The target was the host attachment protein from Acetobacteraceae.

Target sequence: MQGHPVWVLVADAGRARILERAALNAAWQERTEQECRNAVPPSRELTSDRPGRVVESVGGARHAVEPRHDPHDAAEADFARELAKKLEADAAQGRYARLMLVAPPRFLGQLTRNLGDAARHRLRGTLDKDLVRAPLPDIVAHLPEHRPA

Starting nanobody, numbered sequentially along the chain: QVQLVESGGGSVQAGGSLRLSCAASGKSIEDLSIGWFRQAPGKEREGVAALIAWLGPAYYADSVKGRFTVSLDNAKNTVYLQMNSLKPEDTALYYCAADEESYELSLRPEDYDYWGQGTQVTVSA

Modelled complex:
Amino acid sequence: MQGHPVWVLVADAGRARILERAALNAAWQERTEQECRNAVPPSRELTSDRPGRVVESVGGARHAVEPRHDPHDAAEADFARELAKKLEADAAQGRYARLMLVAPPRFLGQLTRNLGDAARHRLRGTLDKDLVRAPLPDIVAHLPEHRPA
Amino acid sequence: QVQLVESGGGSVQAGGSLRLSCAASGKSIEDLSIGWFRQAPGKEREGVAALIAWLGPAYYADSVKGRFTVSLDNAKNTVYLQMNSLKPEDTALYYCAADEESYELSLRPEDYDYWGQGTQVTVSA
């Protein structure tokens, strides 16, 4: 079986993009129809640049412990599971032969933990970088890790 | 077990061109990281170019950028090194090397498990 197409999933907790290399000598192309978005943005994106009214800080913070079930963490975990299910279904349909995952470290861990067997068998590498907002040429330039001499 | 056989070396005058071949067997080049290395007499082996076939563009040492180009022929399971504008300083024994299932580009010899026998390139002034 040929080792193509190659897919690269580039994601963070709010968005995922698919890059495809259709054949050994082909250029990388973005499959824009494959883009996924999380309906619930990551916590960072929900923080207002202008706090609603004021005051979210309390002097003498009684405890800085947040609830164990932060809704944004649940939505992030659900998004990772949804992406993993997509990757598994697409692998089972033969839509890609090799997979690389590119995501910030925490979300990359969630993706990797949720991969099904077909996607995991095709996984050839990971990159723990936040590149989801980068242009295609910049993403492609980062795909191989370089080891200096 | 991966085996690599280099060919295409020879003698050429400065400014000339040669194309080296690295024929792989035992595994598809699509599953390999490939490096080109060279060793001049009295010097350490140095990386010239590296490629991860399934990821795309080759990476080159600064000393050969713009003059050397890596290409692939999947049907022949072969990697090529096109060497243009050759200089006497390019005189060396050239090696092809491979590592399995990597997404890291490397010009370090210790990162490669499989090696060919080498092919001599001699560039006269």
């Amino acid at each position: 079986m040929q080792g193509h197409p190659v897919w690269v999933l580039v994601a963070d907790a709010g968005r995922a993009r698919i890059l495809e290399r259709a054949a050994l000598n082909a250029a990388w192309q973005e499959r824009t129809e494959q883009e996924c978005r999380n309906a619930v943005p990551p916590s960072r994106e929900l923080t207002s640049d202008r706090p609603g009214r004021v005051v979210e800080s309390v002097g003498g913070a009684r405890h800085a412990v947040e609830p164990r079930h932060d809704p944004h963490d649940a939505a992030e975990a659900d998004f990772a599971r949804e992406l993993a299910k997509k990757l598994e279904a697409d692998a089972a349909q033969g839509r890609y032969a090799r997979l690389m995952l590119v995501a910030p470290p925490r979300f990359l861990g969630q993706l990797t933990r949720n991969l099904g067997d077909a996607a995991r068998h095709r996984l050839r590498g990971t990159l723990d970088k936040d590149l989801v907002r980068a242009p295609l040429p910049d993403i492609v330039a980062h795909l191989p890790e370089h080891r200096p001499a | 077990q991966v085996q690599l056989v280099e060919s295409g070396g020879g003698s050429v005058q400065a400014g000339g061109s040669l194309r080296l071949s690295c024929a792989a067997s035992g595994k598809s080049i699509e599953d390999l990281s490939i490096g080109w290395f060279r060793q001049a007499p009295g010097k350490e082996r140095e990386g010239v170019a590296a490629l991860i076939a399934w990821l795309g563009p080759a990476y080159y040492a600064d000393s050969v950028k713009g003059r050397f180009t890596v290409s692939l022929d999947n049907a022949k399971n072969t990697v090529y090194l096109q060497m243009n504008s050759l200089k006497p300083e390019d005189t060396a024994l050239y090696y092809c090397a491979a590592d399995e299932e990597s997404y890291e580009l490397s010009l370090r010899p210790e990162d490669y498990d499989y090696w060919g026998q080498g092919t001599q390139v001699t560039v006269s002034a």

All structures and binding outcomes here are computed predictions, with no experimental measurements behind them.

## Mutant 1: I29L+L55M+E101T

In the starting binder, the first incumbent, L55 in CDR2 lay against target L143 and P144 and made a backbone hydrogen bond to target W28. Binder I29 and E101 only grazed target L24 and R124, respectively. With these changes, the target was predicted to be engaged far worse. No reliable pose emerged, so the cause was unclear.

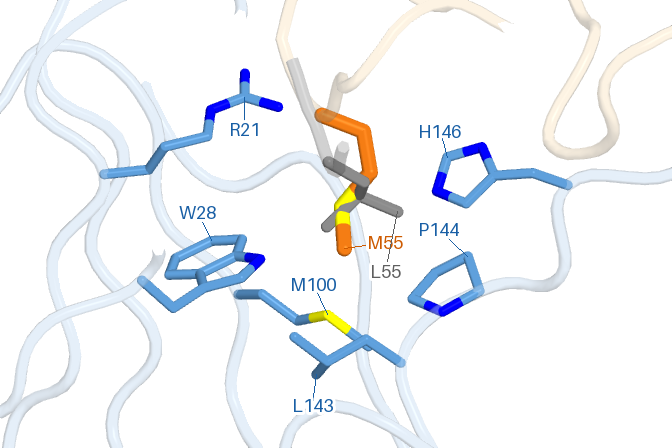
L55M near target W28, L143 and P144, with the old side chain gray, the new one orange and target residues blue. Dashes in these pictures mark polar contacts in a single prediction; a bond that most other predictions lack is treated as absent in the text.

## Mutant 2: I52Y+Y59T+R108Y

Binder I52 brushed target P144, and Y59 rested on target H146. R108 in CDR3 touched target A149, close to the like charge of R147. This mutant was predicted to bind much less tightly than the incumbent. Its placement was uncertain, leaving any benefit from removing the charge repulsion unknown.

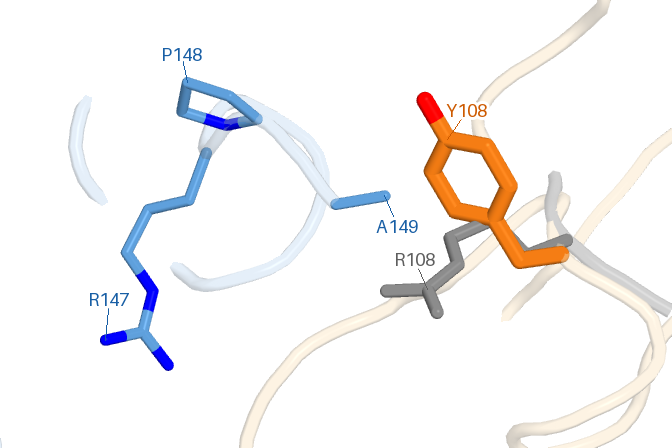
R108Y beside target R147, P148 and A149.

## Mutant 3: S102P+E104R

In CDR3, S102 had no lasting contact, while E104 formed a salt bridge with target R147 but sat near the negative target E145. Given these changes, the mutant was expected to fall short of the incumbent. Neither new residue held a contact. Binder Y103 moved from target G125 and T126 toward H146 and P148, and binder L105 lost its backbone bond to target E145. The charge reversal apparently gave up a salt bridge without replacing it.

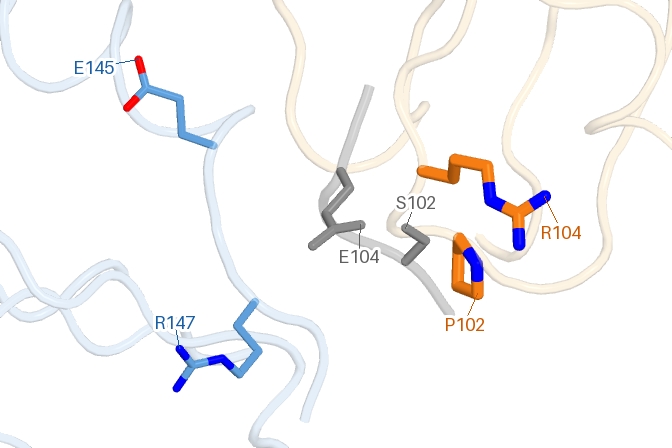
E104R and S102P with target E145 and R147.

## Mutant 4: L55I+G56F+Y59G

Binder L55 met target L143 and P144, G56 skimmed target R21, and Y59 leaned on target H146. The modelled interaction was severely undermined, with no dependable pose. Adding a ring at 56 while removing one at 59 may have disturbed the fit of CDR2.

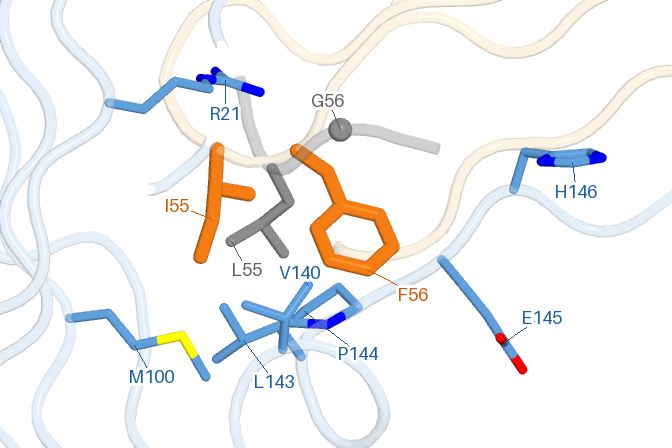
L55I and G56F near target R21, M100, L143 and P144.

## Mutant 5: G56D+E101Q+D111N

Binder G56 and E101 lay at the fringes of target R21 and R124, while D111 formed a salt bridge with target R147. Predicted binding after these changes was greatly reduced, and the binder could not be placed reliably. Neutral asparagine cannot keep that salt bridge, a plausible contributor.

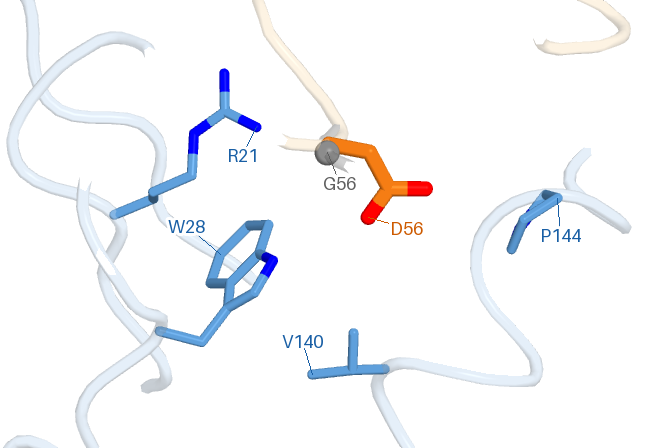
G56D near target R21, W28, V140 and P144.

## Mutant 6: L55W+Y103G+R108I

Binder L55 touched target L143 and P144, and R108 touched target A149. Y103 lay along target G125, T126 and E145, hydrogen bonding to the backbones of T126 and E145. Following these changes, the target was expected to be bound far worse. No credible pose resulted. Tryptophan may have been too large at 55, or glycine too flexible at 103.

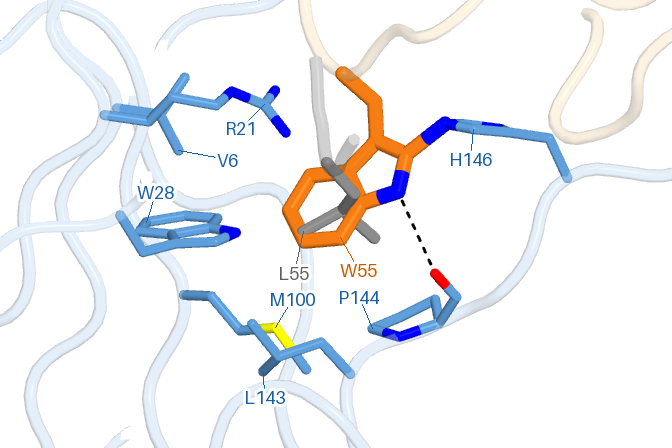
L55W among target V6, W28, M100, L143 and P144.

## Mutant 7: E30L+A53T+R108Y

E30 in CDR1 rested on target H4 and L24 and hydrogen bonded with target G3 and R98. The backbone of binder A53 bonded to target R21, and R108 touched target A149. With these changes, predicted engagement was far worse than the incumbent's. Without a trustworthy pose, the loss could not be traced to any one change.

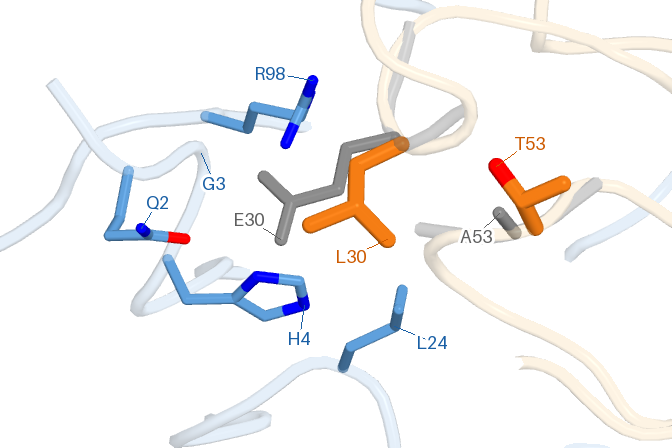
E30L and A53T laid onto the incumbent's pose, near target H4, L24 and R98.

## Mutant 8: L55F+Y103P+S106W

Binder L55 sat on target L143 and P144, Y103 paired its backbone with target E145, and S106 touched target R147. This mutant was predicted to bind much less tightly, and no pose was convincing. Proline lacks an amide hydrogen and restricts the backbone, so it may have spoiled the pairing.

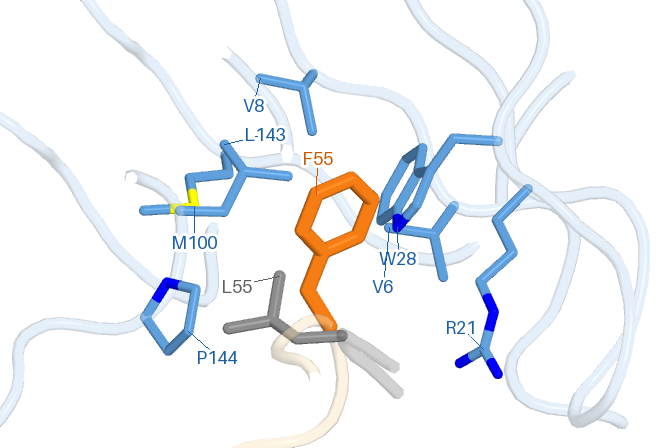
L55F laid onto the incumbent's pose, among target W28, M100, L143 and P144.

## Mutant 9: I52N+Y103R+L107F

Binder I52 grazed target P144, Y103 lay along target G125, T126 and E145, and L107 had no regular partner. Given these changes, the mutant was expected to fall far short of the incumbent. Its pose was unresolved, so no contact explained the loss.

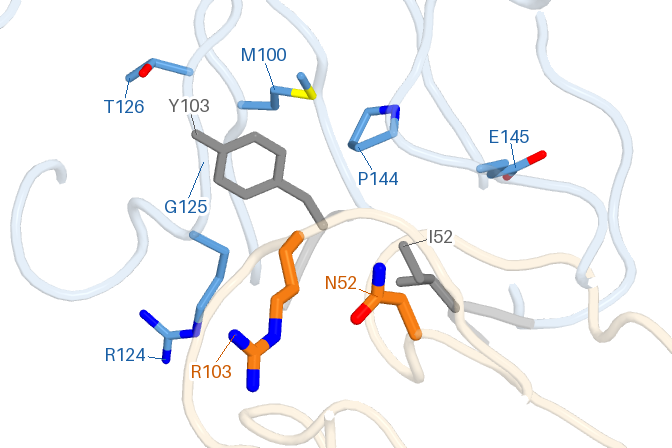
Y103R and I52N near target R124, G125, P144 and E145.

## Mutant 10: E30L+S102P

Binder E30 touched target H4 and L24 and hydrogen bonded with target G3 and R98, while S102 made no steady contact. The computed interaction was weakened. L30 lay against target L24 and R98 without the hydrogen bonds, P102 found no partner, and binder S106 left target R147. The nonpolar packing seemingly did not repay these losses.

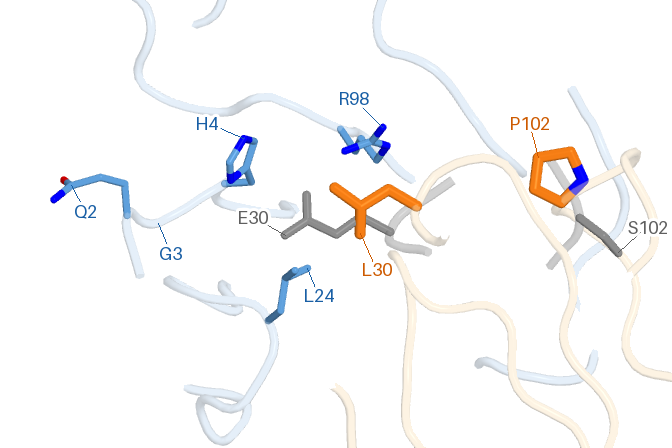
E30L and S102P with target G3, H4, L24 and R98.

## Mutant 11: E30Y+L107F+D111I

Binder E30 sat by target G3, H4, L24 and R98, L107 was unengaged, and D111 paired with target R147. Predicted binding after these changes was reduced. In a shifted pose, Y30 bonded to the backbone of target H4 and reached V6, but F107 and I111 held no contacts, and binder Y103 slipped off target G125. Losses in CDR3, including the D111 salt bridge, probably outweighed the added packing.

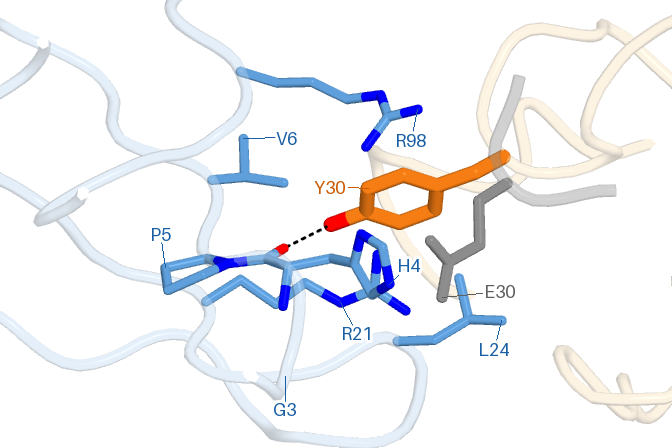
E30Y among target H4, V6, L24 and R98.

## Mutant 12: E30L+S102P+E104R

Binder E30 touched target H4 and L24, S102 had no partner, and E104 bridged to target R147 beside the like-charged E145. Following these changes, the target was expected to be bound better, and this mutant became the incumbent.

L30 packed against target H4, L24 and R98, and P102 met target R124. R104 formed a salt bridge with target E145, though it now neighbored the positive R147. Binder L107 gained a backbone bond to R147, while Y103 lost its bond to target T126. Mutants 3 and 10 had each carried part of this set and fared worse, so the gain appeared to need the combination, perhaps to reseat CDR3.

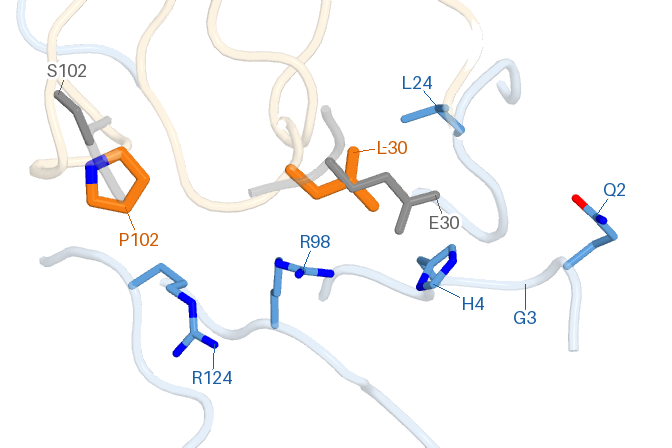
E30L and S102P with target H4, L24, R98 and R124.

## Mutant 13: Y103T

In the new incumbent, binder Y103 kept only its backbone pairing with target E145. With Y103T in place, predicted engagement was far better, and the change was carried forward. T103 preserved the pairing, and binder W54 gained contact with target L99. Threonine favors an extended backbone, and dropping the idle ring may have let the binder settle closer.

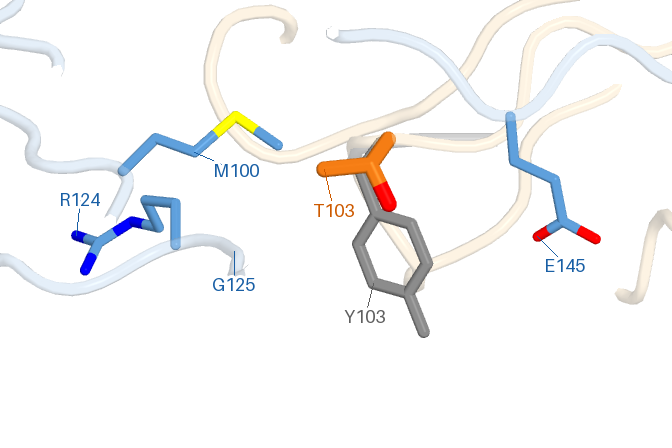
Y103T near target M100, R124, G125 and E145.

## Mutant 14: G56F+P102G+L107W

Binder G56 skimmed target R21, P102 rested on target R124, and L107 bonded to the backbone of target R147 and touched A149. This mutant was predicted to bind much less tightly than the incumbent. F56 reached target R21, N25 and W28, but the pose moved and G102 and W107 lost their contacts. The binder's D31 salt bridge to target R124 and A53 bond to target R21 also broke. The new ring may have gained its contacts by displacing the binder.

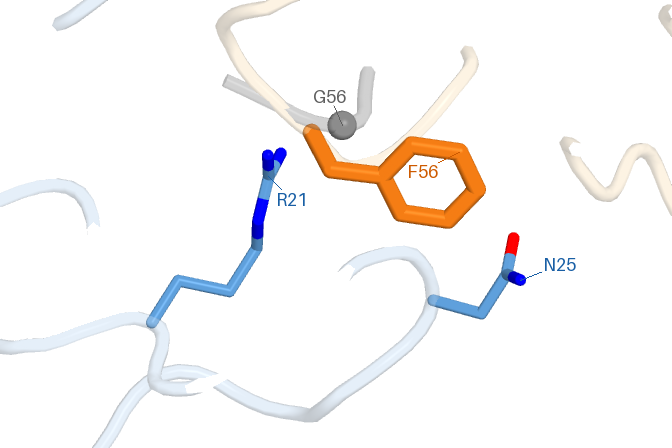
G56F beside target R21 and N25.

## Mutant 15: P57A

P57 in CDR2 lay against target P144. Given P57A, the mutant was expected to fall far short of the incumbent. A57 held no contact and the pose shifted, separating binder W54 from target L99, P102 from target R124, and T103 from target E145. In this background, the rigid proline probably helped position the loop.

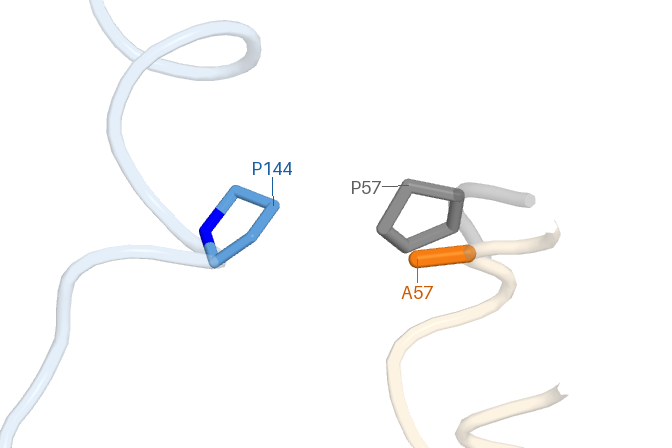
P57A next to target P144.

## Mutant 16: I52V+P57A

Binder I52 and P57 both pressed on target P144. The modelled interaction was reinforced, and this mutant became the incumbent. V52 no longer held P144, and A57 only brushed it, so the contacts did not explain the gain. Comparison with mutant 15 showed that I52V reversed the predicted cost of P57A, perhaps because shrinking both side chains let the loop repack. I52V was never tried alone.

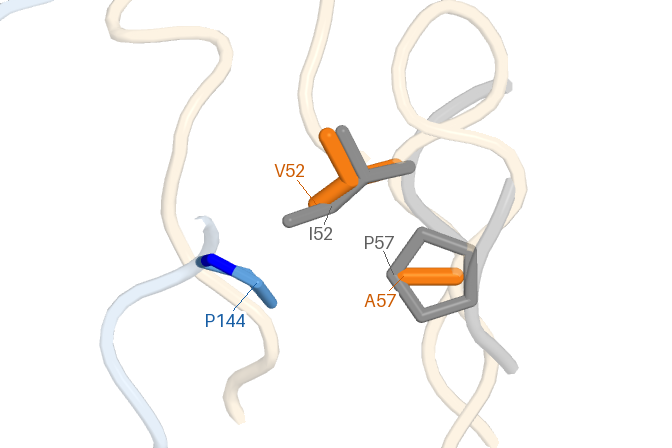
I52V and P57A around target P144.

## Mutant 17: L55F+Y59F

Binder L55 now nestled among target W28, M100, L143 and P144, and Y59 rested on target P148. Predicted binding after these changes was greatly reduced, with no reliable pose. The hydrophobic site may have suited leucine's shape specifically, although the loss of the hydroxyl at 59 could also have mattered.

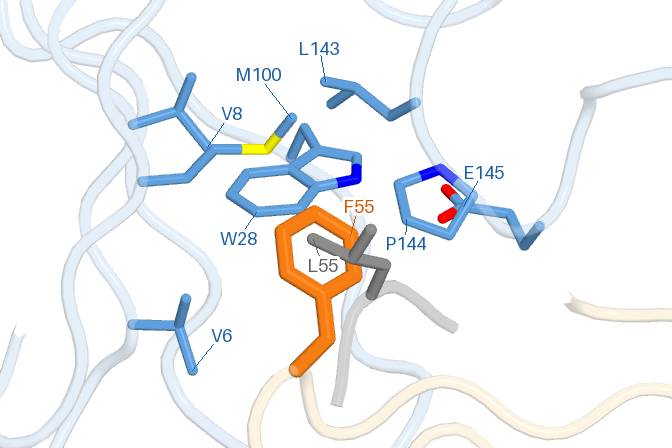
L55F among target W28, M100, L143 and P144.

## Mutant 18: W54S+G56V+R108S

Binder W54 spread over target V6, R98, L99, M100 and R124, and G56 grazed target R21. R108 lay against target R147 and bonded to the backbone of P148. Following these changes, the target was expected to be bound far worse, and no pose was dependable. Serine could not cover the surface that tryptophan had, a likely contributor.

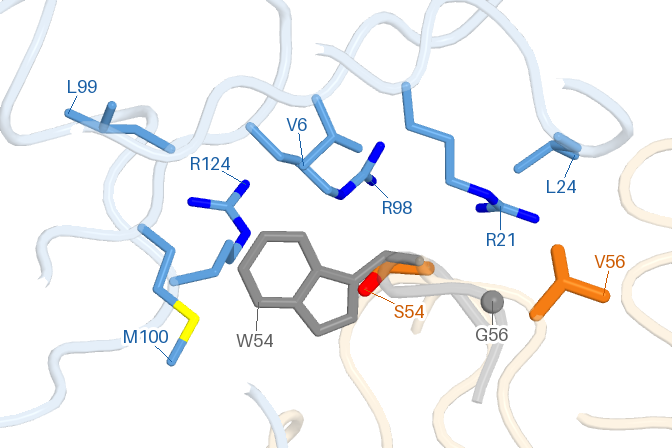
W54S and G56V laid onto the incumbent's pose, near target V6, R21, R98, M100 and R124.

## Final design and what the predictions favored

Mutant 16, carrying E30L+I52V+P57A+S102P+Y103T+E104R, was the best overall. It had a confidently modelled interface and was predicted to bind far better than the start.

Final sequence: QVQLVESGGGSVQAGGSLRLSCAASGKSILDLSIGWFRQAPGKEREGVAALVAWLGAAYYADSVKGRFTVSLDNAKNTVYLQMNSLKPEDTALYYCAADEEPTRLSLRPEDYDYWGQGTQVTVSA

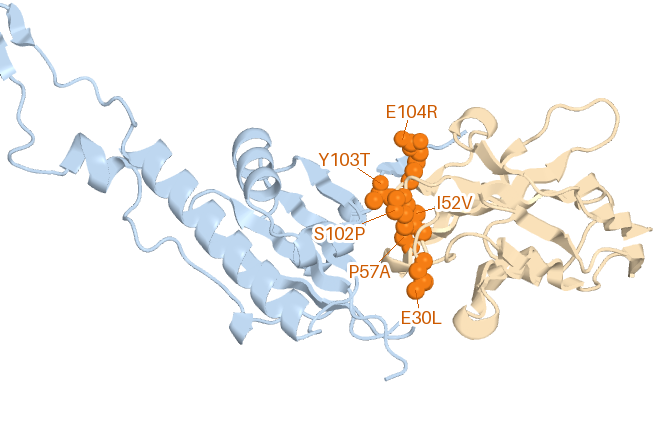
The final complex, with the target pale blue, the binder pale orange and side chains that differ from the start as orange spheres.

The predictions favored a hydrophobic CDR2 core, with binder W54 over target V6, L99 and M100, and L55 among target W28, M100, L143 and P144. In CDR1, they favored leucine at 30 against target L24, alongside an acidic D31 pairing with target R98 and R124.

In CDR3, they favored backbone pairing of binder 103, 105 and 107 with the target strand at E145 and R147. Threonine in place of tyrosine at 103 gave the clearest single gain. Binder R104 complemented target E145, and D111 complemented target R147. L30, P102 and R104 helped as a set, and A57 helped only with V52.

The predictions argued against replacing binder W54, L55 or Y59, enlarging G56, removing the charge of D111, or placing glycine, proline or arginine at 103. Those changes were only tried alongside others, so each warning remained an inference.